# A nanobody against a staphylobilin-producing heme oxygenase

The starting design was a nanobody (VHH) set against strands, loops and a helical patch of a bacterial staphylobilin-producing heme oxygenase. Residues are numbered sequentially along each chain, not by an antibody scheme.

Target sequence: MYLTINRFKVRPGQEAAFEEIWQNRESKLPDMDGFVEFHLFRGATTEEATIYLSHTLWRDKAAFDGWAKSQNFRGSHKGVRDHGTIYLGPPELEIYDSVQRISAKG

Starting design: QLQLVESGGGLVQAGGSLRLSCTASGSYYYMGWFRQGPGKEREFVAVINLLLDEIYYVDSVKGRFTISRDNAKNTLYLQMNSLKSEDTAVYYCAAKTFSRVQEYYWGKGTRVTVSS

Modelled complex:
């Protein structure tokens, strides 16, 4: 398993605006080969920011690379929006390999 | 390996305009501009995130600077309008790739001097 996380620093008071933007976005993730799951997590609030994580799980690195390449080829900036009033800065990407997975009975 | 080639710096009078260019050879998900003024820390100016379809500007340039991309040329532009003396800096093209080590790749920098 291959985990990619985007860490967002959202300006205090902009949490509802951030969540609305993300909840209203059309996602192509369910159609991608090797996509496993996505969560958007709301974390701690400090005086400086509310932390959010977009958590995307992929079967392997090749699956993520395929999706990332599709975003570059579709790389029209006409759909890209300036949300600078919401964010303290650009989000940071974090990448992890799974070393243990335990699932609920199911 | 990502390589960045930048150009467009120079001397300009206050109120004037410049356009910076940066051509990337390779894949990236972040690309943008940082600047470093005399005696200051390097600061973020404008960035495109292609994974999230987001553009980010530092507040001090909002409304004056515009970042854009030519996908066919894999080239990023920074249009700088209404330049002020505080915009004087070395401007760096910067990018991140899809690696576990999330560090910026940097261009050599291009100097912008705004005279009054």
């Amino acid at each position: 398993m291959y985990l990619t996380i985007n860490r967002f620093k959202v300006r205090p008071g902009q949490e509802a605006a951030f969540e609305e933007i993300w909840q209203n976005r059309e996602s192509k993730l369910p159609d991608m080969d090797g996509f496993v799951e996505f969560h958007l997590f709301r974390g701690a609030t400090t005086e400086e920011a509310t932390i959010y994580l977009s958590h995307t799980l992929w079967r392997d690195k090749a699956a993520f690379d395929g999706w990332a390449k599709s975003q570059n080829f579709r790389g029209s900036h006409k759909g890209v929006r300036d949300h600078g009033t919401i964010y303290l800065g650009p989000p940071e990407l974090e990448i992890y390999d799974s070393v243990q997975r335990i699932s609920a009975k199911g | 390996q990502l390589q960045l080639v930048e150009s467009g710096g120079g001397l300009v009078q206050a109120g004037g305009s410049l356009r910076l260019s940066c051509t990337a050879s390779g894949s990236y998900y972040y690309m943008g501009w940082f600047r470093q003024g005399p005696g200051k820390e390097r600061e973020f100016v404008a960035v495109i995130n292609l994974l999230l379809d987001e553009i980010y500007y530092v507040d001090s340039v909002k409304g004056r600077f515009t970042i854009s991309r030519d996908n066919a040329k894999n080239t990023l532009y920074l249009q700088m309008n209404s330049l002020k003396s505080e915009d004087t800096a070395v401007y760096y093209c910067a990018a991140k790739t899809f690696s576990r080590v999330q560090e910026y790749y940097w261009g050599k920098g291009t100097r912008v001097t705004v005279s009054s």

Binder Leu51 and Phe98 lay against target Phe64 and Ala68, while binder Tyr30, Phe44, Val47 and Tyr56 gathered around target Pro90. Binder Asp53 and Ile55 made backbone hydrogen bonds with target Arg81, and binder Asp59 and Arg100 formed salt bridges with target Arg11 and Asp97, respectively. All structures and binding changes described here were computed, not measured.

## 1. D53T/I55L

Binder Asp53 and Ile55 both touched target Val80. Replacing them was predicted to be highly advantageous, and this variant became the running best. The backbone bonds persisted, Thr53 added a hydrogen bond to target Arg81, and Leu55 reached target Asp82. A closer fit along this loop probably helped, though neither substitution was tested alone.

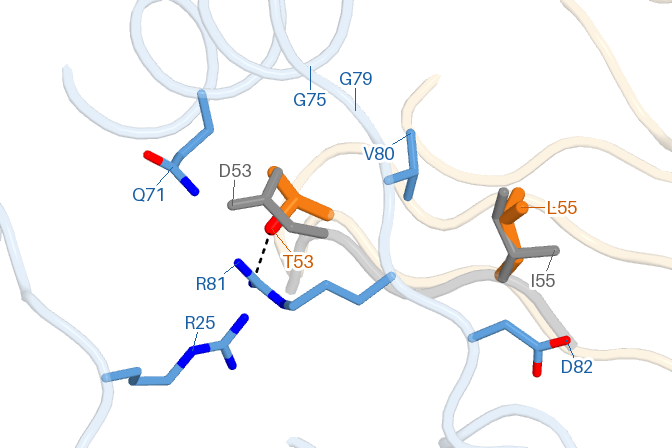
D53T/I55L near target Val80, Arg81 and Asp82, with old side chains gray, new ones orange and target residues blue. Throughout, dashed lines are the polar contacts of just the one model drawn; a bond that most other predictions lack is treated as absent in the text.

## 2. Q102G

Binder Gln102 rested against target Leu93. With glycine, the modelled interaction got weaker. That contact nearly vanished, and binder Arg100 lost its salt bridge, suggesting that glutamine helped position the surrounding loop.

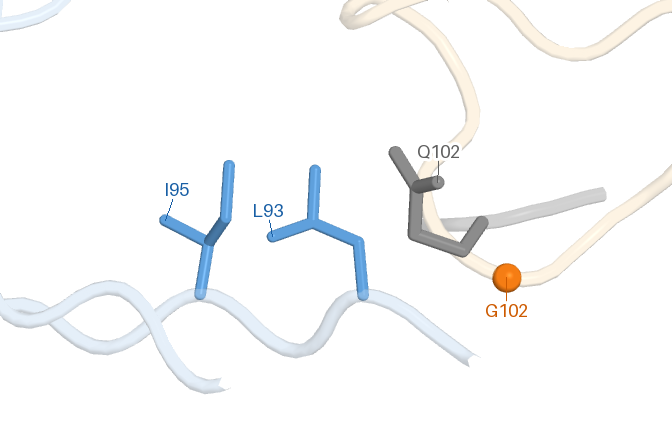
Q102G beside target Leu93 and Ile95.

## 3. L55D/F98K

Binder Leu55 contacted target Val80 and Asp82, and binder Phe98 covered target Phe64 and Ala68. The variant was strongly disfavored by the calculation. It could not be placed reliably, so contacts offered no explanation, but either new charge may have been costly beside nonpolar groups.

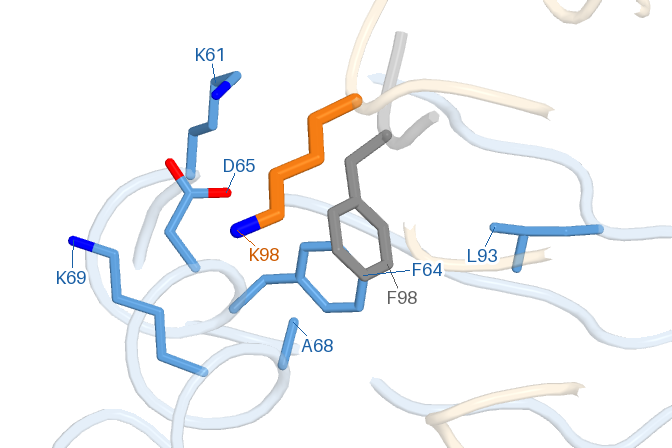
F98K near target Phe64, Ala68 and Leu93.

## 4. L55P/R100G

Binder Leu55 bonded to the backbone of target Arg81, and binder Arg100 paired with target Asp97. This variant was expected to be a much weaker binder. Its orientation was uncertain. Proline lacks a backbone NH and glycine cannot form a side-chain salt bridge, so either anchor might have failed.

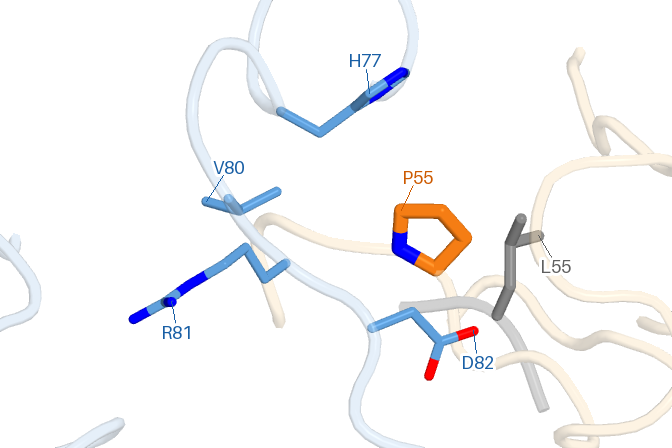
L55P beside target Val80, Arg81 and Asp82.

## 5. L50M/Y56W

Binder Leu50 touched target Asn72, while binder Tyr56 met target Tyr87, Pro90 and Pro91. The pair of substitutions was computed to be unfavorable. Methionine kept its neighbor, but tryptophan lost target Pro91. The larger ring may have fitted poorly, although its effect was not isolated.

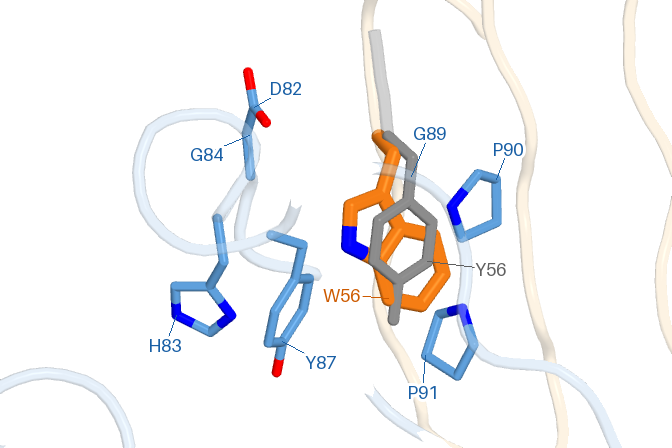
Y56W near target Tyr87, Pro90 and Pro91.

## 6. E54Q

Binder Glu54 formed a salt bridge with target Arg81 and a hydrogen bond with target His83. Glutamine was predicted to be severely damaging. It still touched the histidine but made neither bond. Because the two side chains are similar in size, the negative charge probably mattered.

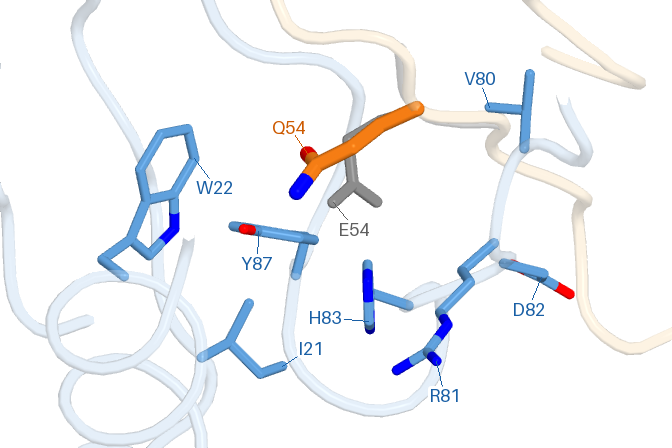
E54Q near target Arg81, His83 and Tyr87.

## 7. L50H

Binder Leu50 sat against target Asn72. Histidine made the modelled interaction much weaker. The local contact survived, but binder Ile48 left target Val80, and binder Asn71 lost its hydrogen bond to target Ser76. The polar ring may have disturbed the neighboring fit.

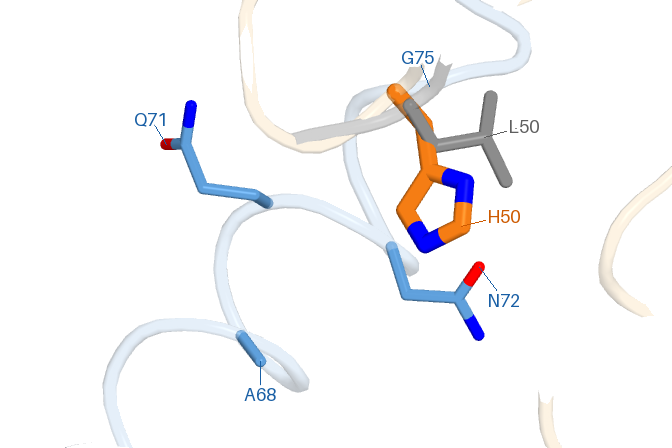
L50H beside target Gln71 and Asn72.

## 8. L51V/E54H

Binder Leu51 touched target Trp67 and Ala68 and bonded to target Gln71, while binder Glu54 engaged target Arg81 and His83. The calculation heavily disfavored this variant. Valine retained only the tryptophan contact, and histidine gained a hydrogen bond to target Tyr87 but lacked the salt bridge. Shorter reach, lost charge or both could have been responsible.

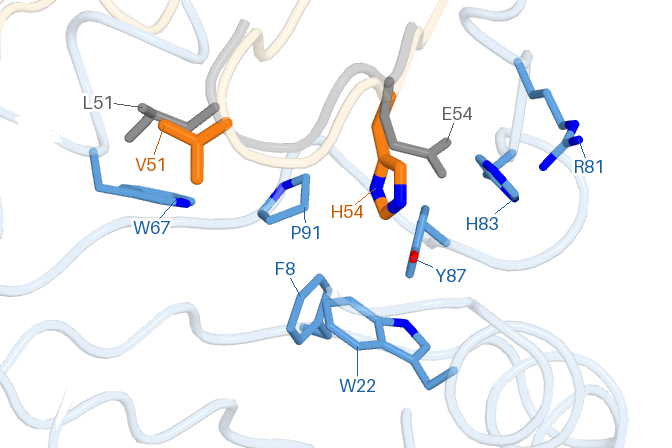
L51V/E54H near target Trp67, Arg81, His83 and Tyr87.

## 9. V47K

Binder Val47 belonged to the cluster around target Pro90. Lysine was computed to be very unfavorable. No dependable arrangement of the complex emerged, though a long, charged side chain was plausibly hard to accommodate in this nonpolar patch.

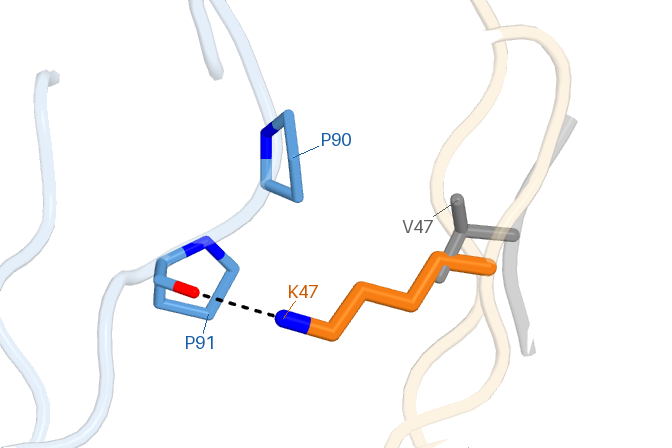
V47K beside target Pro90 and Pro91.

## 10. Y30F

Binder Tyr30 also leaned on target Pro90. Phenylalanine was predicted to be tolerated, without displacing the running best. Its ring kept the contact, suggesting that the hydroxyl contributed little.

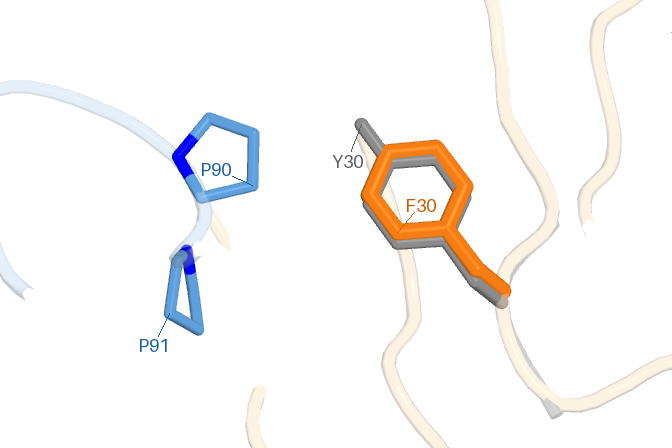
Y30F beside target Pro90 and Pro91.

## 11. F98L

Binder Phe98 lay over target Phe64 and Ala68. The leucine variant was expected to be a stronger binder and became the running best. Leu98 touched only target Phe64, so the contacts did not explain the gain. A smaller hydrophobic group may have fitted more comfortably.

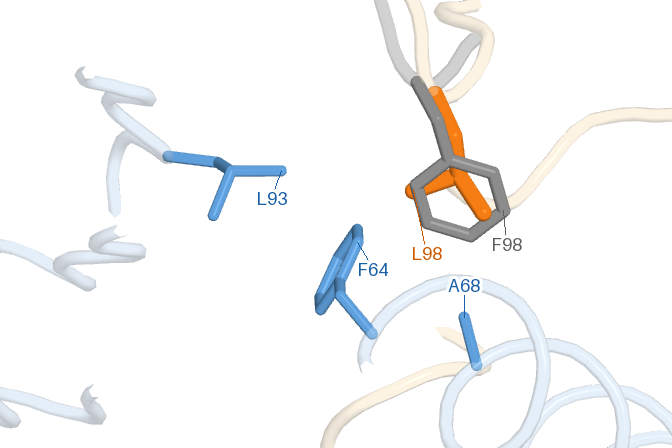
F98L near target Phe64, Ala68 and Leu93.

## 12. L52F

Binder Leu52 contacted target Asn6, Phe8 and Pro91, and its backbone bonded to target Arg25. Phenylalanine left the modelled interaction about the same and was not retained. The ring reached target Trp22, but the hydrogen bond disappeared, perhaps an even exchange.

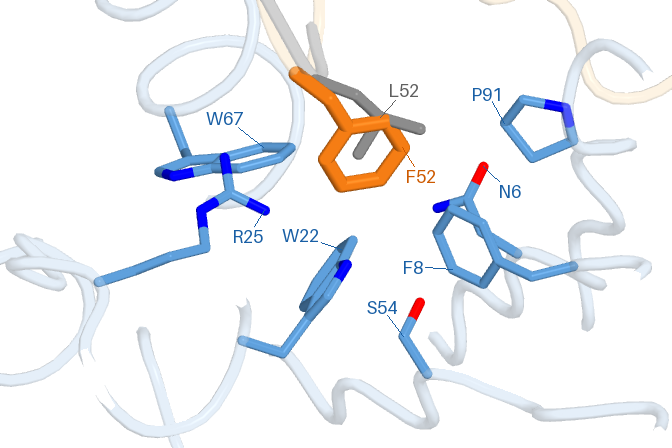
L52F among target Asn6, Phe8, Trp22, Arg25 and Pro91.

## 13. T53L

In the running best, binder Thr53 held target Arg81 through a backbone hydrogen bond alone. Leucine was favored by the calculation and carried forward. It preserved that bond and reached target Gln71 and Arg74, while binder Leu51 gained target Phe64 and Leu93. Added packing against the carbon-rich parts of the glutamine and arginine probably contributed.

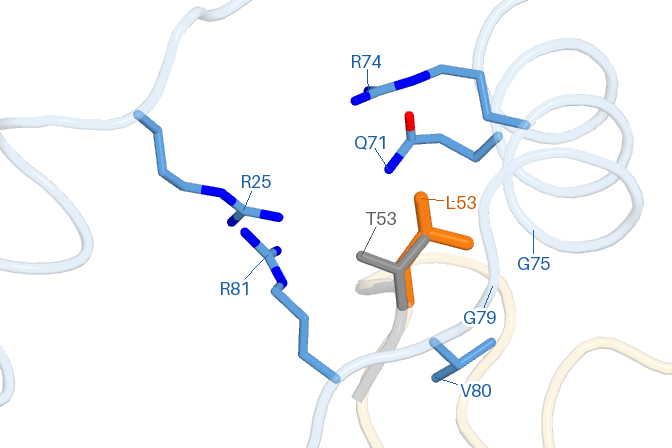
T53L near target Gln71, Arg74 and Arg81.

## 14. S99N

Binder Ser99 only grazed target Ile95. Asparagine was computed to be roughly neutral, and the running best stood. The new side chain was similarly peripheral, which likely explained the indifference.

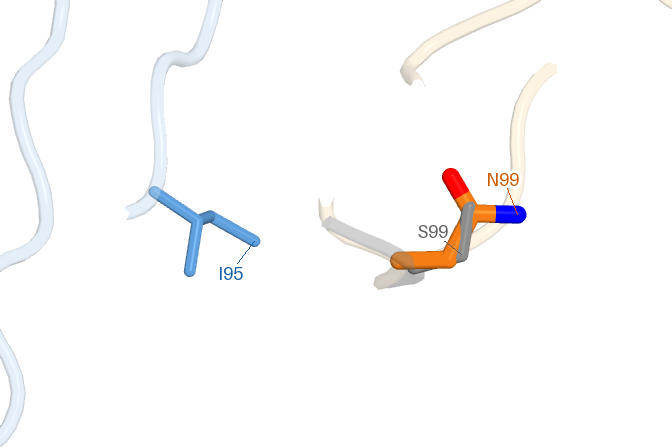
S99N beside target Ile95.

## 15. L52F

Binder Leu52, now next to Leu53, still met target Asn6, Phe8 and Pro91. Phenylalanine was again predicted to be tolerated and was not adopted. It added target Trp22, but binder Leu51 lost target Phe64 and Leu93, so gains and losses may have cancelled.

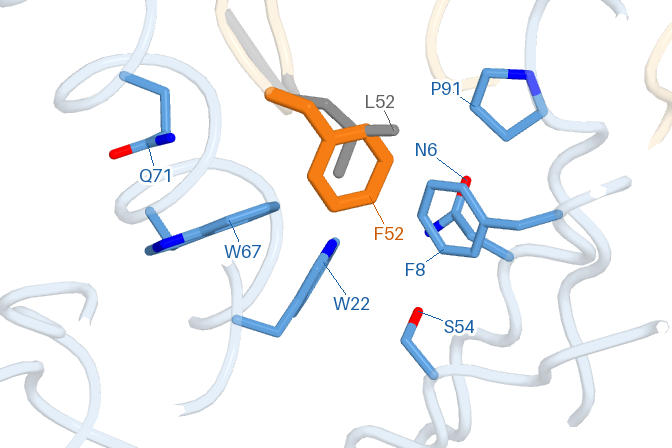
L52F among target Asn6, Phe8, Trp22 and Pro91.

## 16. L53D/L55I

Binder Leu53 touched target Gln71 and Arg74, and binder Leu55 touched target Val80 and Asp82. Restoring their starting residues was predicted to be highly damaging. Asp53 made only glancing contacts and lost its backbone bond, while Ile55 no longer reached target Asp82. The loop fit probably loosened, though the cost could not be divided between the substitutions.

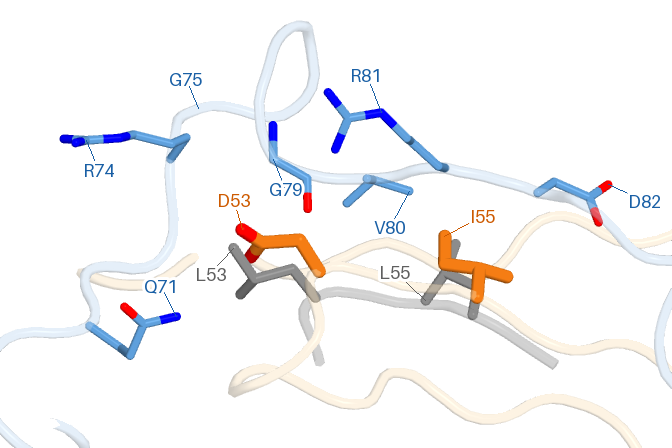
L53D/L55I near target Gln71, Arg74, Val80, Arg81 and Asp82.

## 17. L52S/L55M

Binder Leu52 nestled among target Asn6, Phe8 and Pro91, while binder Leu55 lay along target Val80 to Asp82. The modelled interaction got far weaker with this pair. No trustworthy placement remained to interpret. Serine may have left a hydrophobic space unfilled, but methionine could also have contributed.

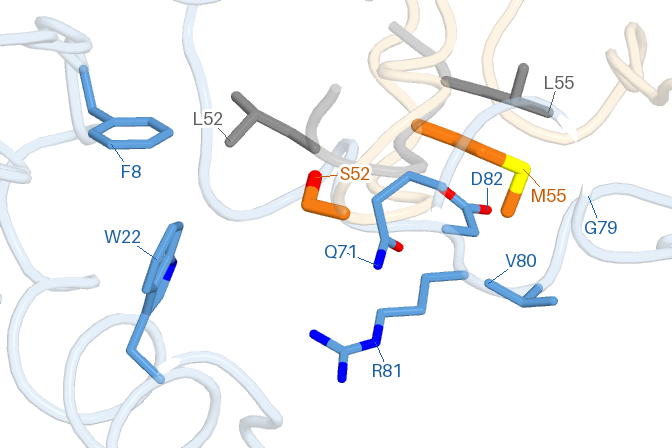
L52S/L55M near target Phe8, Trp22, Val80 and Asp82.

## What the predictions favor

The overall best design was variant 13, carrying D53L/I55L/F98L relative to the start. It was expected to be a much stronger binder than the starting design, and its interface was predicted with confidence.

Final design: QLQLVESGGGLVQAGGSLRLSCTASGSYYYMGWFRQGPGKEREFVAVINLLLLELYYVDSVKGRFTISRDNAKNTLYLQMNSLKSEDTAVYYCAAKTLSRVQEYYWGKGTRVTVSS

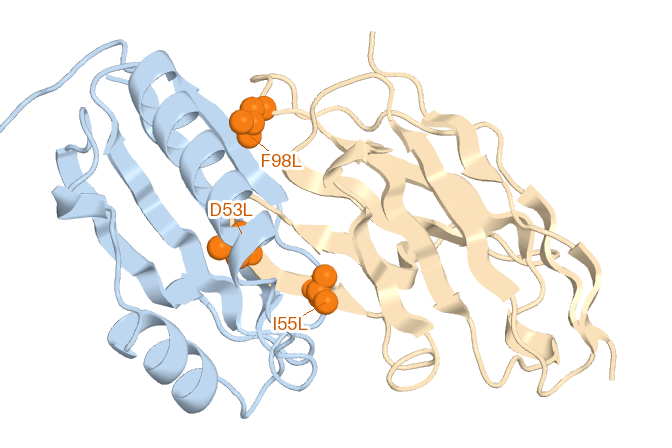
The final complex, with the target pale blue, the binder pale orange and the D53L/I55L/F98L side chains as orange spheres.

The predictions favored an interface built around binder positions 51 to 56. Leucines at 53 and 55 combined nonpolar packing with backbone bonds to target Arg81. Between them, position 54 needed glutamate rather than its neutral counterpart. Binder Leu51 covered the target's helical patch, and position 52 accepted leucine or phenylalanine.

Around this segment, the calculations preferred leucine over histidine at binder position 50, leucine over phenylalanine at 98, and glutamine over glycine at 102. Target Pro90 was suited by binder Val47, Tyr56 and an aromatic ring at 30, and the best design retained the salt bridges of binder Asp59 and Arg100.

The clearest changes to avoid were removing the charge at binder position 54, introducing lysine at 47 and placing histidine at 50. Variants with paired substitutions also argued, less specifically, against charges at 53, 55 or 98, proline at 55, and smaller side chains at 51, 52 or 100.